# Designing a minibinder for an Enterococcus DUF1642 protein

The target is a DUF1642 domain-containing protein from Enterococcus.

Target sequence: MNKREAILFLEKKRDKAIGDMSFFGEGSRKGLMNEIRVNTYDIAINTVQQIDEPIDTLAQEYDVEPDTIREWLDRGHAGSFEKVVVSQEFADWVEKAMVYQVMTKEWCLKEIANMGWADWLHDPQNGEKYPCDNHWSCEVSENKEKHIKAIYDGYTVKPKRWVVKDSDGEYVYDLHLCHIDTTAHSSNTTQFDILTFTNHAKAEAVATLIEGSVEEV

Starting binder: GKKRRRYKVFDLSDKEDFEELFEEAKEIVEIIKDLAGGAGDEDLVQPLLRAIFHSLADAFDDDIPADAQWYFFLDDNGRFYFVYEAEEE

Modelled complex:
């Protein structure tokens, strides 16, 4: 499915949801669900319209045709599943971009590709340019291919990990939702694997709900 | 007032109405991934999930301010986490 075909498909789905919204009535539960669908398809259409294929950026950098880049990426998935190891700071930068940038992978790839004398990595939230003597971003600049692969294929870090402890000192091992309400399950036994978080903000959110605390492991 | 970070966790696989919505969202995600030339790109799904969660929050809990800053995560078990700022009570 190409970009034009995808937009037409999504528009058809949105048009059906608009009709269903009108059919079920604006105040009804099914009307509301279709209103959510309309909003979802509108955002999807806008996202597809804004897709800027990062393959062209890579093709320019390596002086190859875009199909060669696609072939390299396909071979990487078929021939090796080993993920590159990146710094925690790089991983944090990527995660922040996931929160604040609409097309996170493309944004990160353009940032890495544009690193040089006149431009550097930017903070995804506030747009401020990082100092060029920043050690982790210098490592990214010196190892662009590695970090481009990290964005496409995923990566590992020596992760900082967090666990959540409840007010009784027991560790959260799972999060369950019965309906819309939230339930965090904790235990002081080794019967359950303790839920580890790789995102500190998620761990703090869970801790806030249960009036507990976050610990780094 | 002073804002505090709050969150809700949804396991939307437990609700039939929301299960259909999320299956449609997964279809949209696959379309976006195919167009972006890659597999498994959660970065492209974040705006969609944010829109879905914002719409769900508005539908089921009018106490959340429309201008509240939101962010969320999807884990491998299909659980959604979101965090928002609200006035301290």
């Amino acid at each position: 499915m190409n970009k034009r075909e995808a937009i037409l498909f999504l528009e058809k789905k949105r048009d059906k949801a608009i009709g269903d919204m009108s059919f079920f009535g604006e105040g009804s539960r099914k009307g509301l669900m279709n209103e959510i669908r309309v909003n979802t398809y509108d955002i999807a259409i806008n996202t597809v319209q804004q897709i800027d294929e990062p393959i062209d950026t890579l093709a320019q950098e390596y002086d190859v045709e875009p199909d060669t880049i696609r072939e390299w990426l396909d071979r990487g998935h078929a021939g090796s599943f080993e993920k590159v190891v990146v710094s925690q700071e790089f991983a944090d930068w990527v995660e922040k971009a996931m929160v604040y940038q609409v097309m996170t992978k493309e944004w990160c790839l353009k940032e890495i590709a544009n690193m040089g004398w006149a431009d550097w990595l930017h903070d995804p939230q506030n747009g401020e340019k990082y100092p060029c003597d920043n050690h982790w971003s210098c490592e990214v600049s010196e190892n662009k291919e590695k970090h481009i692969k990290a964005i496409y294929d995923g990566y590992t870090v020596k992760p900082k990990r967090w666990v959540v402890k409840d007010s009784d000192g027991e560790y959260v091992y799972d999060l369950h939702l019965c309906h819309i309400d939230t339930t965090a399950h904790s235990s002081n036994t080794t019967q359950f694997d303790i839920l580890t978080f790789t995102n500190h903000a998620k761990a703090e959110a869970v801790a806030t709900l249960i009036e507990g605390s976050v610990e780094e492991v | 007032g002073k804002k505090r970070r709050r969150y809700k966790v949804f396991d939307l696989s437990d609700k039939e109405d929301f299960e259909e919505l999320f299956e449609e969202a997964k279809e949209i995600v696959e379309i976006i991934k195919d167009l972006a030339g890659g597999a498994g790109d959660e970065d492209l799904v974040q705006p969609l999930l944010r829109a879905i969660f914002h719409s769900l929050a508005d539908a089921f809990d009018d106490d959340i301010p429309a201008d509240a800053q939101w962010y969320f995560f999807l884990d491998d078990n299909g659980r959604f986490y979101f965090v928002y700022e609200a006035e301290e009570e």

All structures and binding outcomes here are in silico predictions from a model of the interface, not measurements.

## Design 1

What do I31A and F60I do to the starting binder?

Prediction: They are expected to reduce affinity sharply, so the starting binder remains the parent. Binder I31 rests against target M1 and F9, while F60 only grazes target R29. Alanine probably leaves that hydrophobic patch poorly covered, but the variant cannot be placed reliably, and neither substitution is isolated.

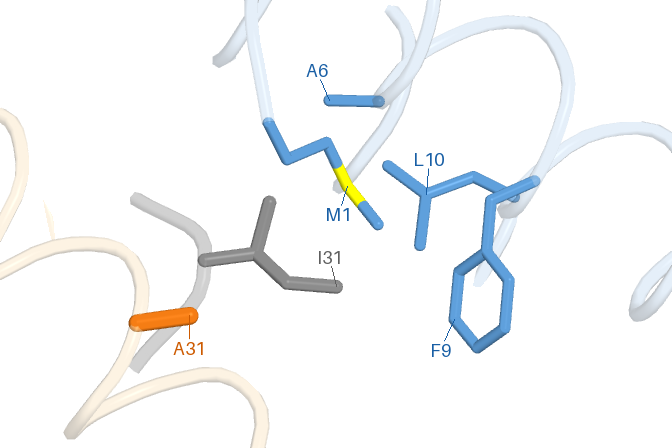
I31A on the parent's pose near target M1 and F9, with the old side chain gray, the new one orange and target residues blue. Dashes in these pictures mark polar contacts in a single prediction; the description keeps to bonds found in a majority of the models.

## Design 2

How does the binder fare with L35M and P47Y?

Prediction: It underperforms in silico, and the parent stays. Binder L35 nestles among target N2, K3, V48 and I51, whereas P47 has no lasting contact. Flexible methionine may fit less well, or replacing proline may alter the second helix; the variant's placement is too uncertain to tell.

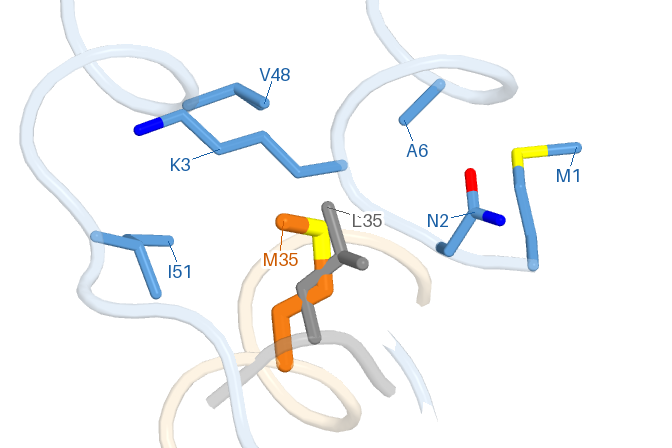
L35M among target N2, K3, V48 and I51.

## Design 3

What follows from the loop substitution L12D?

Prediction: It is predicted to improve binding and is carried forward. Neither side chain steadily touches the target, but the binder shifts and its D14 gains a salt bridge to target R29. The benefit may be indirect, with extra negative charge suiting a loop near this arginine.

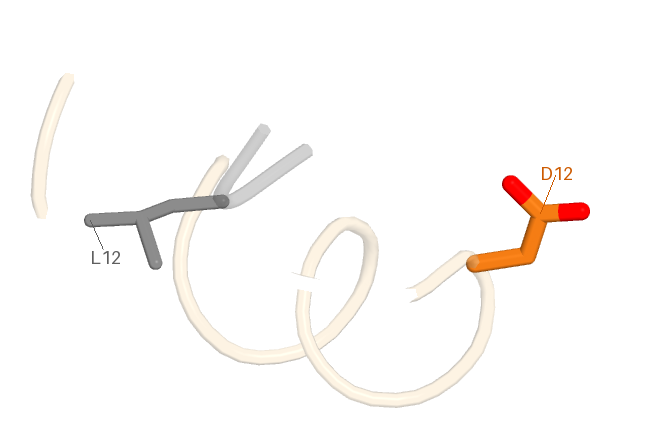
L12D, with the old binder overlaid on the new pose and no target residue close enough to draw.

## Design 4

Does L21Y, in the first helix, make a difference?

Prediction: Computed binding is essentially unchanged, and the substitution is not kept. Tyrosine retains leucine's contacts with target M33, I36 and R37 and adds a hydrogen bond to target T40. That bond may merely repay the cost of taking the hydroxyl out of water.

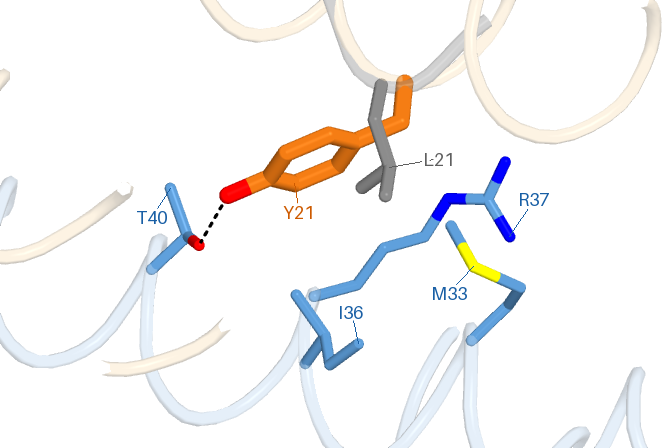
L21Y beside target M33, I36, R37 and T40.

## Design 5

What happens when D17Q, I28R and L56Y come together?

Prediction: The set is strongly disfavored by the calculation and is dropped. In the parent, D17 pairs with target R29, I28 lies against target Y41 and A44, and L56 brushes target I36. No dependable pose emerges for the variant. Plausible costs include neutralizing the aspartate and forcing charged arginine into a nonpolar contact.

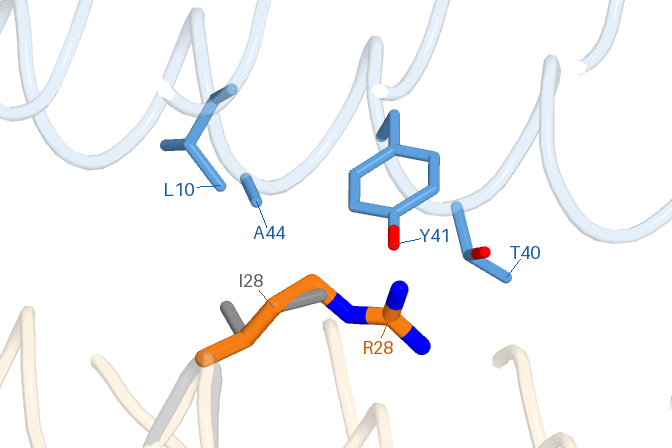
I28R near target L10, T40, Y41 and A44.

## Design 6

Where do S55F, L56H and A66E lead?

Prediction: They are predicted to weaken binding, so the parent stands. Binder F55 trades serine's hydrogen bond to target N39 for packing against target I36. H56 loses leucine's light touch on that isoleucine, and binder position 66 remains out of contact. The binder shifts, breaking its D14 salt bridge to target R29 and its E24 hydrogen bond to target Y41. These polar losses may outweigh the new packing.

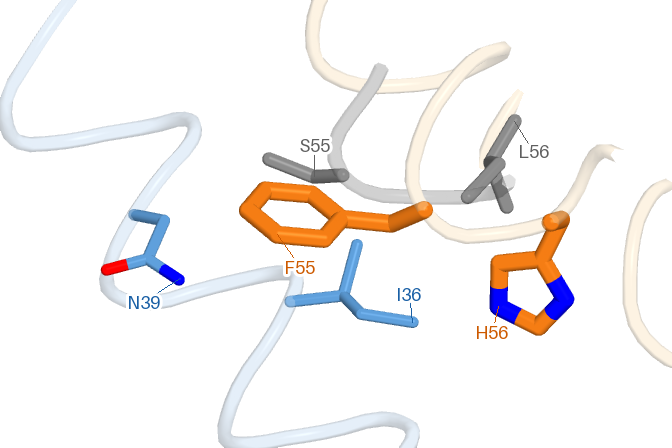
S55F and L56H beside target I36 and N39.

## Design 7

What is the effect of two tryptophans, E27W and S55W?

Prediction: This design underperforms in silico and is set aside. Binder W27 meets target F9, as glutamate does, while W55 leans on target N39 without serine's hydrogen bond. Binder I31 also slips off target F9, suggesting that the added bulk displaces existing contacts.

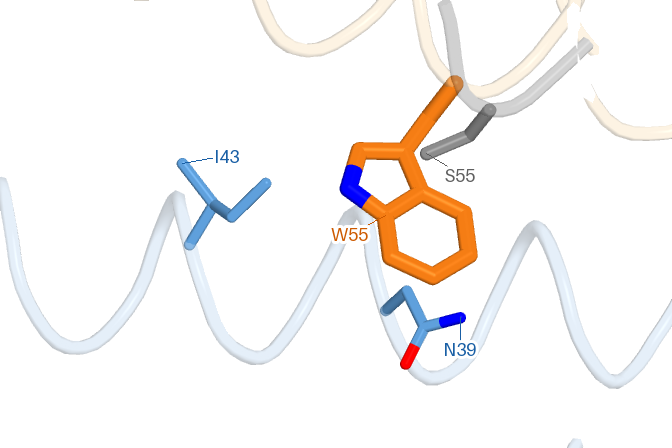
S55W near target N39 and I43, with the old binder overlaid on the new pose.

## Design 8

How do A25L and L48I compare with the parent?

Prediction: The pair is favored by the calculation, and both are kept. Binder L25 just reaches target T40, which alanine does not. I48 stays against target I43 but exchanges target A44 for T47. The reshaped hydrophobic face may seat better, although packing is lost elsewhere and the contacts do not clearly explain the gain.

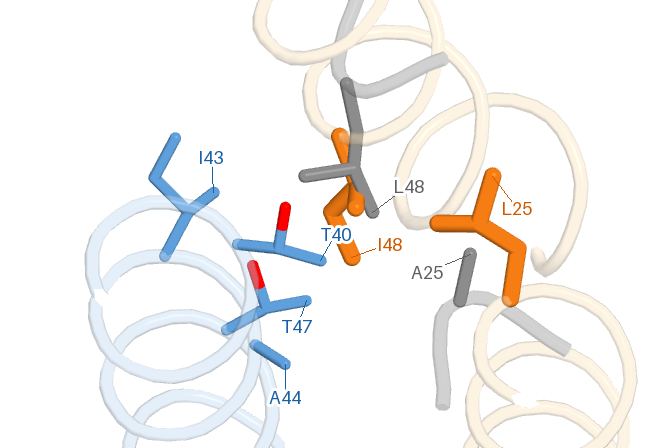
L48I and A25L near target T40, I43, A44 and T47, shown in the new pose.

## Design 9

What does S55L do alone?

Prediction: It is predicted to impair binding and is not retained. Leucine touches target N39 but cannot replace serine's hydrogen bond, a likely cost in this parent. The binder also shifts: its D14 leaves target R29, and its D17 switches from target K30 to R29.

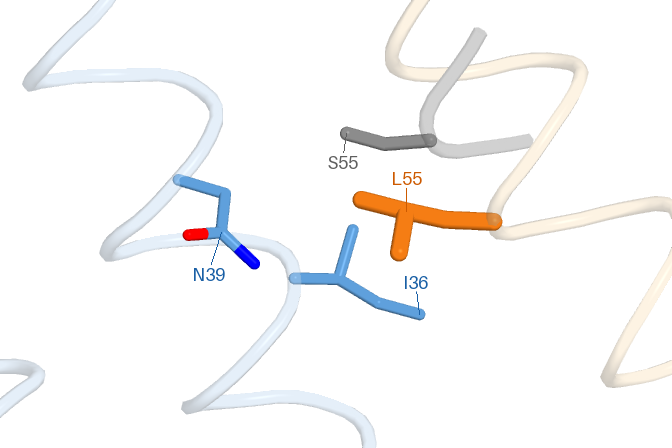
S55L beside target I36 and N39, shown in the new pose.

## Design 10

What comes of three aromatic substitutions, S13F, L21Y and I48F?

Prediction: They are expected to enhance affinity, and this design becomes the parent. Unlike serine, binder F13 reaches target R29, L32 and M33. Y21 extends beyond target M33 to I36 and hydrogen-bonds to target T40. F48 adds target A44 while keeping I43 and T47. The rings plausibly cover more of the target helix's nonpolar surface, but none earns sole credit, and L21Y alone is neutral in design 4.

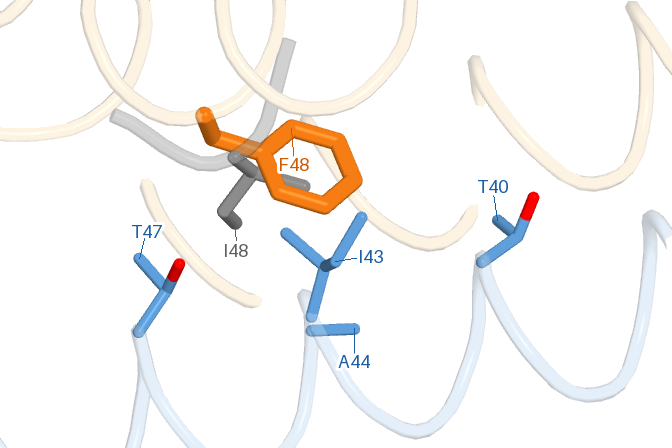
I48F near target T40, I43, A44 and T47, shown in the new pose.

## Design 11

How does the binder respond to F13G and L35A?

Prediction: It roughly matches the parent in silico, and the parent stays. Binder G13 gives up the ring's contacts with target R29, L32 and M33, and A35 only skims leucine's site around target N2, K3 and I51. A shift may compensate: binder I31 reaches target A6, A36 meets target I51, and D34 hydrogen-bonds to the backbone of target M1.

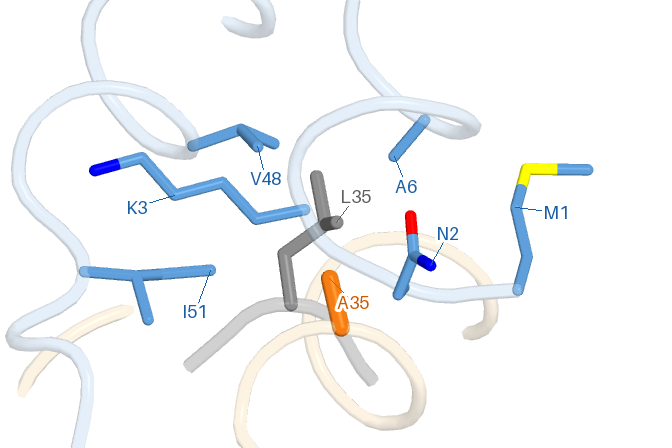
L35A near target M1, N2, K3 and I51, shown in the new pose.

## Design 12

What results from F18V, E20Q and L44F?

Prediction: They are predicted to strengthen binding, and all are carried forward. Binder L44 contacts only target I51, whereas F44 spans target T47, Q50 and I51. V18 loosens the contact with target M33, and Q20 surrenders a salt bridge to target R37. The broader ring may offset these losses, along with new contacts from binder F10 to target M33 and binder D12 to target R29.

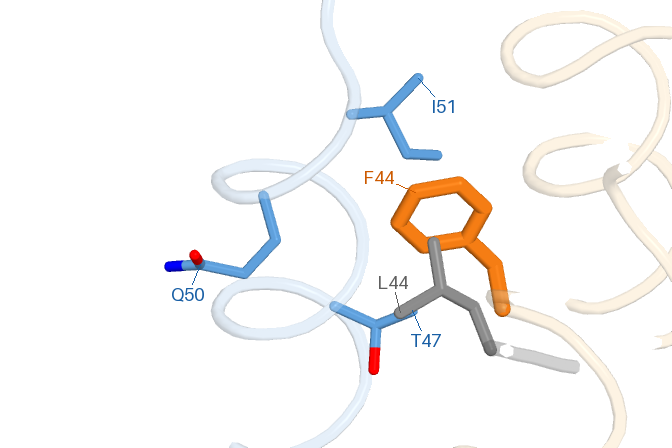
L44F beside target T47, Q50 and I51, shown in the new pose.

## Design 13

Where do E30F, G38E and A51Q take the binder?

Prediction: Expected affinity stays about level, and none is adopted. Binder positions 30 and 38 have no persistent target contact before or after, and Q51 rests on target I43 as alanine does. The new side chains apparently add little to the interface.

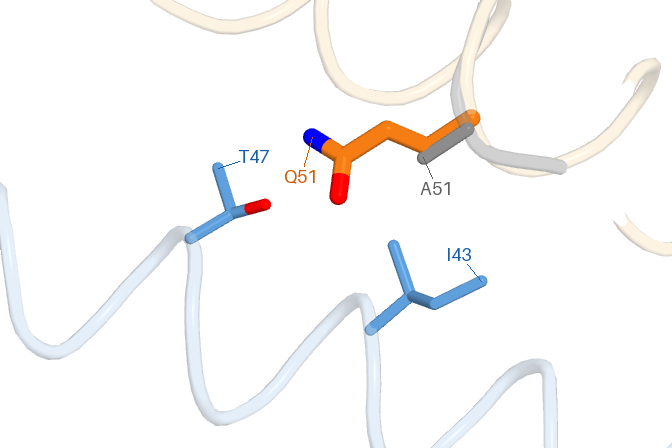
A51Q near target I43 and T47.

## Design 14

What do F44S and F48S do in the second helix?

Prediction: They are predicted to weaken binding greatly, so both phenylalanines stay. Binder S44 loses the ring's contacts with target T47, Q50 and I51. S48 leaves target I43 and A44 and hydrogen-bonds to target T47. That small polar contact seems a poor replacement for broad hydrophobic coverage.

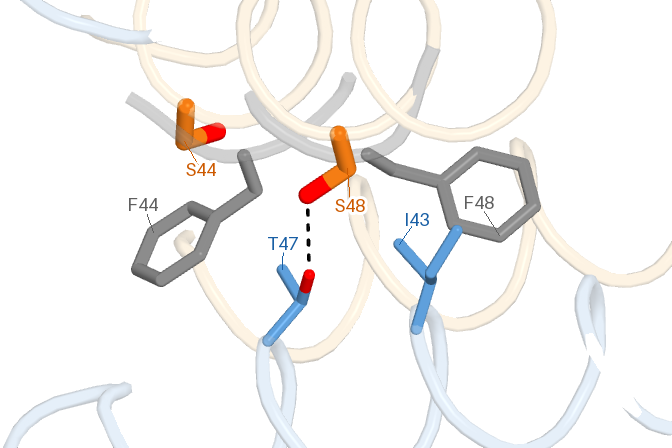
F48S and F44S near target I43 and T47, shown in the new pose.

## Design 15

How does S55L behave alongside A59K?

Prediction: The calculation shows no clear preference, and the parent remains. Binder L55 sits against target N39, and K59 replaces alanine's faint contact with target I36 by a salt bridge to target E35. Unlike in design 9, the parent's S55 only brushes target N39 and I43, so there may be less to lose. The new salt bridge could also mask a cost.

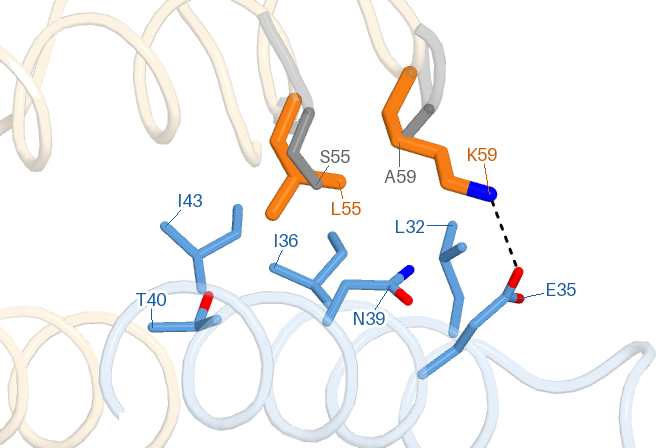
S55L and A59K near target E35, I36, N39 and I43.

## Design 16

What happens with F13H, E24P and A36N?

Prediction: The design underperforms in silico by a wide margin and is discarded. Binder E24 forms a salt bridge with target R37 and a hydrogen bond with target Y41; proline makes neither and may distort the first helix. H13 loses phenylalanine's contacts with target R29, L32 and M33, and N36 loses alanine's with target I51. Any of these could contribute.

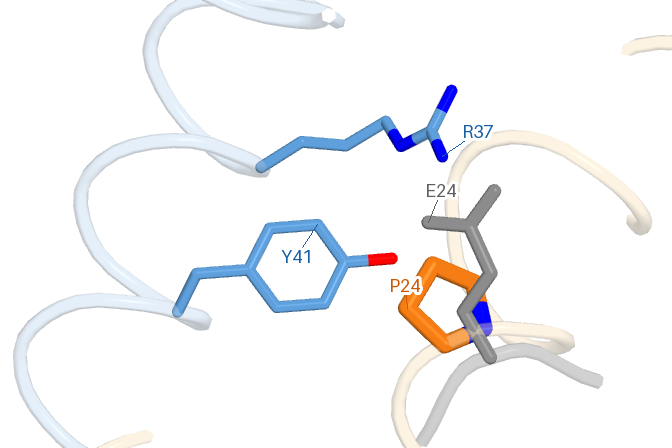
E24P beside target R37 and Y41.

## What does this target want from a binder?

Design 12 is the best overall and far outperforms the start in silico, with a confidently modelled interface. It carries L12D, S13F, F18V, E20Q, L21Y, A25L, L44F and L48F.

Final binder: GKKRRRYKVFDDFDKEDVEQYFEELKEIVEIIKDLAGGAGDEDFVQPFLRAIFHSLADAFDDDIPADAQWYFFLDDNGRFYFVYEAEEE

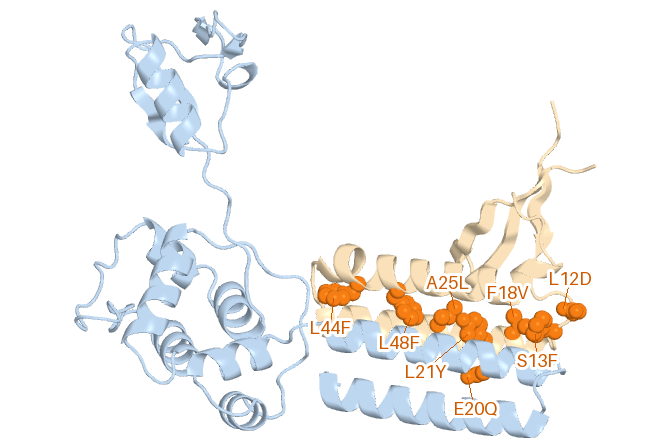
The final complex, with the target pale blue, the binder pale orange and side chains that differ from the start as orange spheres.

The predictions favor a broad hydrophobic face on two helices. Binder F44 and F48 cover the target from I43 to I51, I28 meets target Y41 and A44, and I31 meets target M1 and F9. Binder F13 and Y21 extend this face around target M33, and L35 reaches target V48, although positions 13 and 35 tolerate being trimmed together.

Around that face, they favor acidic side chains opposite the target's arginines: binder D12 for R29, and binder D17 and E24 for R37. Serine is preferred at binder position 55 where it hydrogen-bonds to target N39.

The combinations to avoid, on these predictions, include those that put small polar residues at binder positions 44 and 48, arginine at 28, alanine at 31 or proline at 24.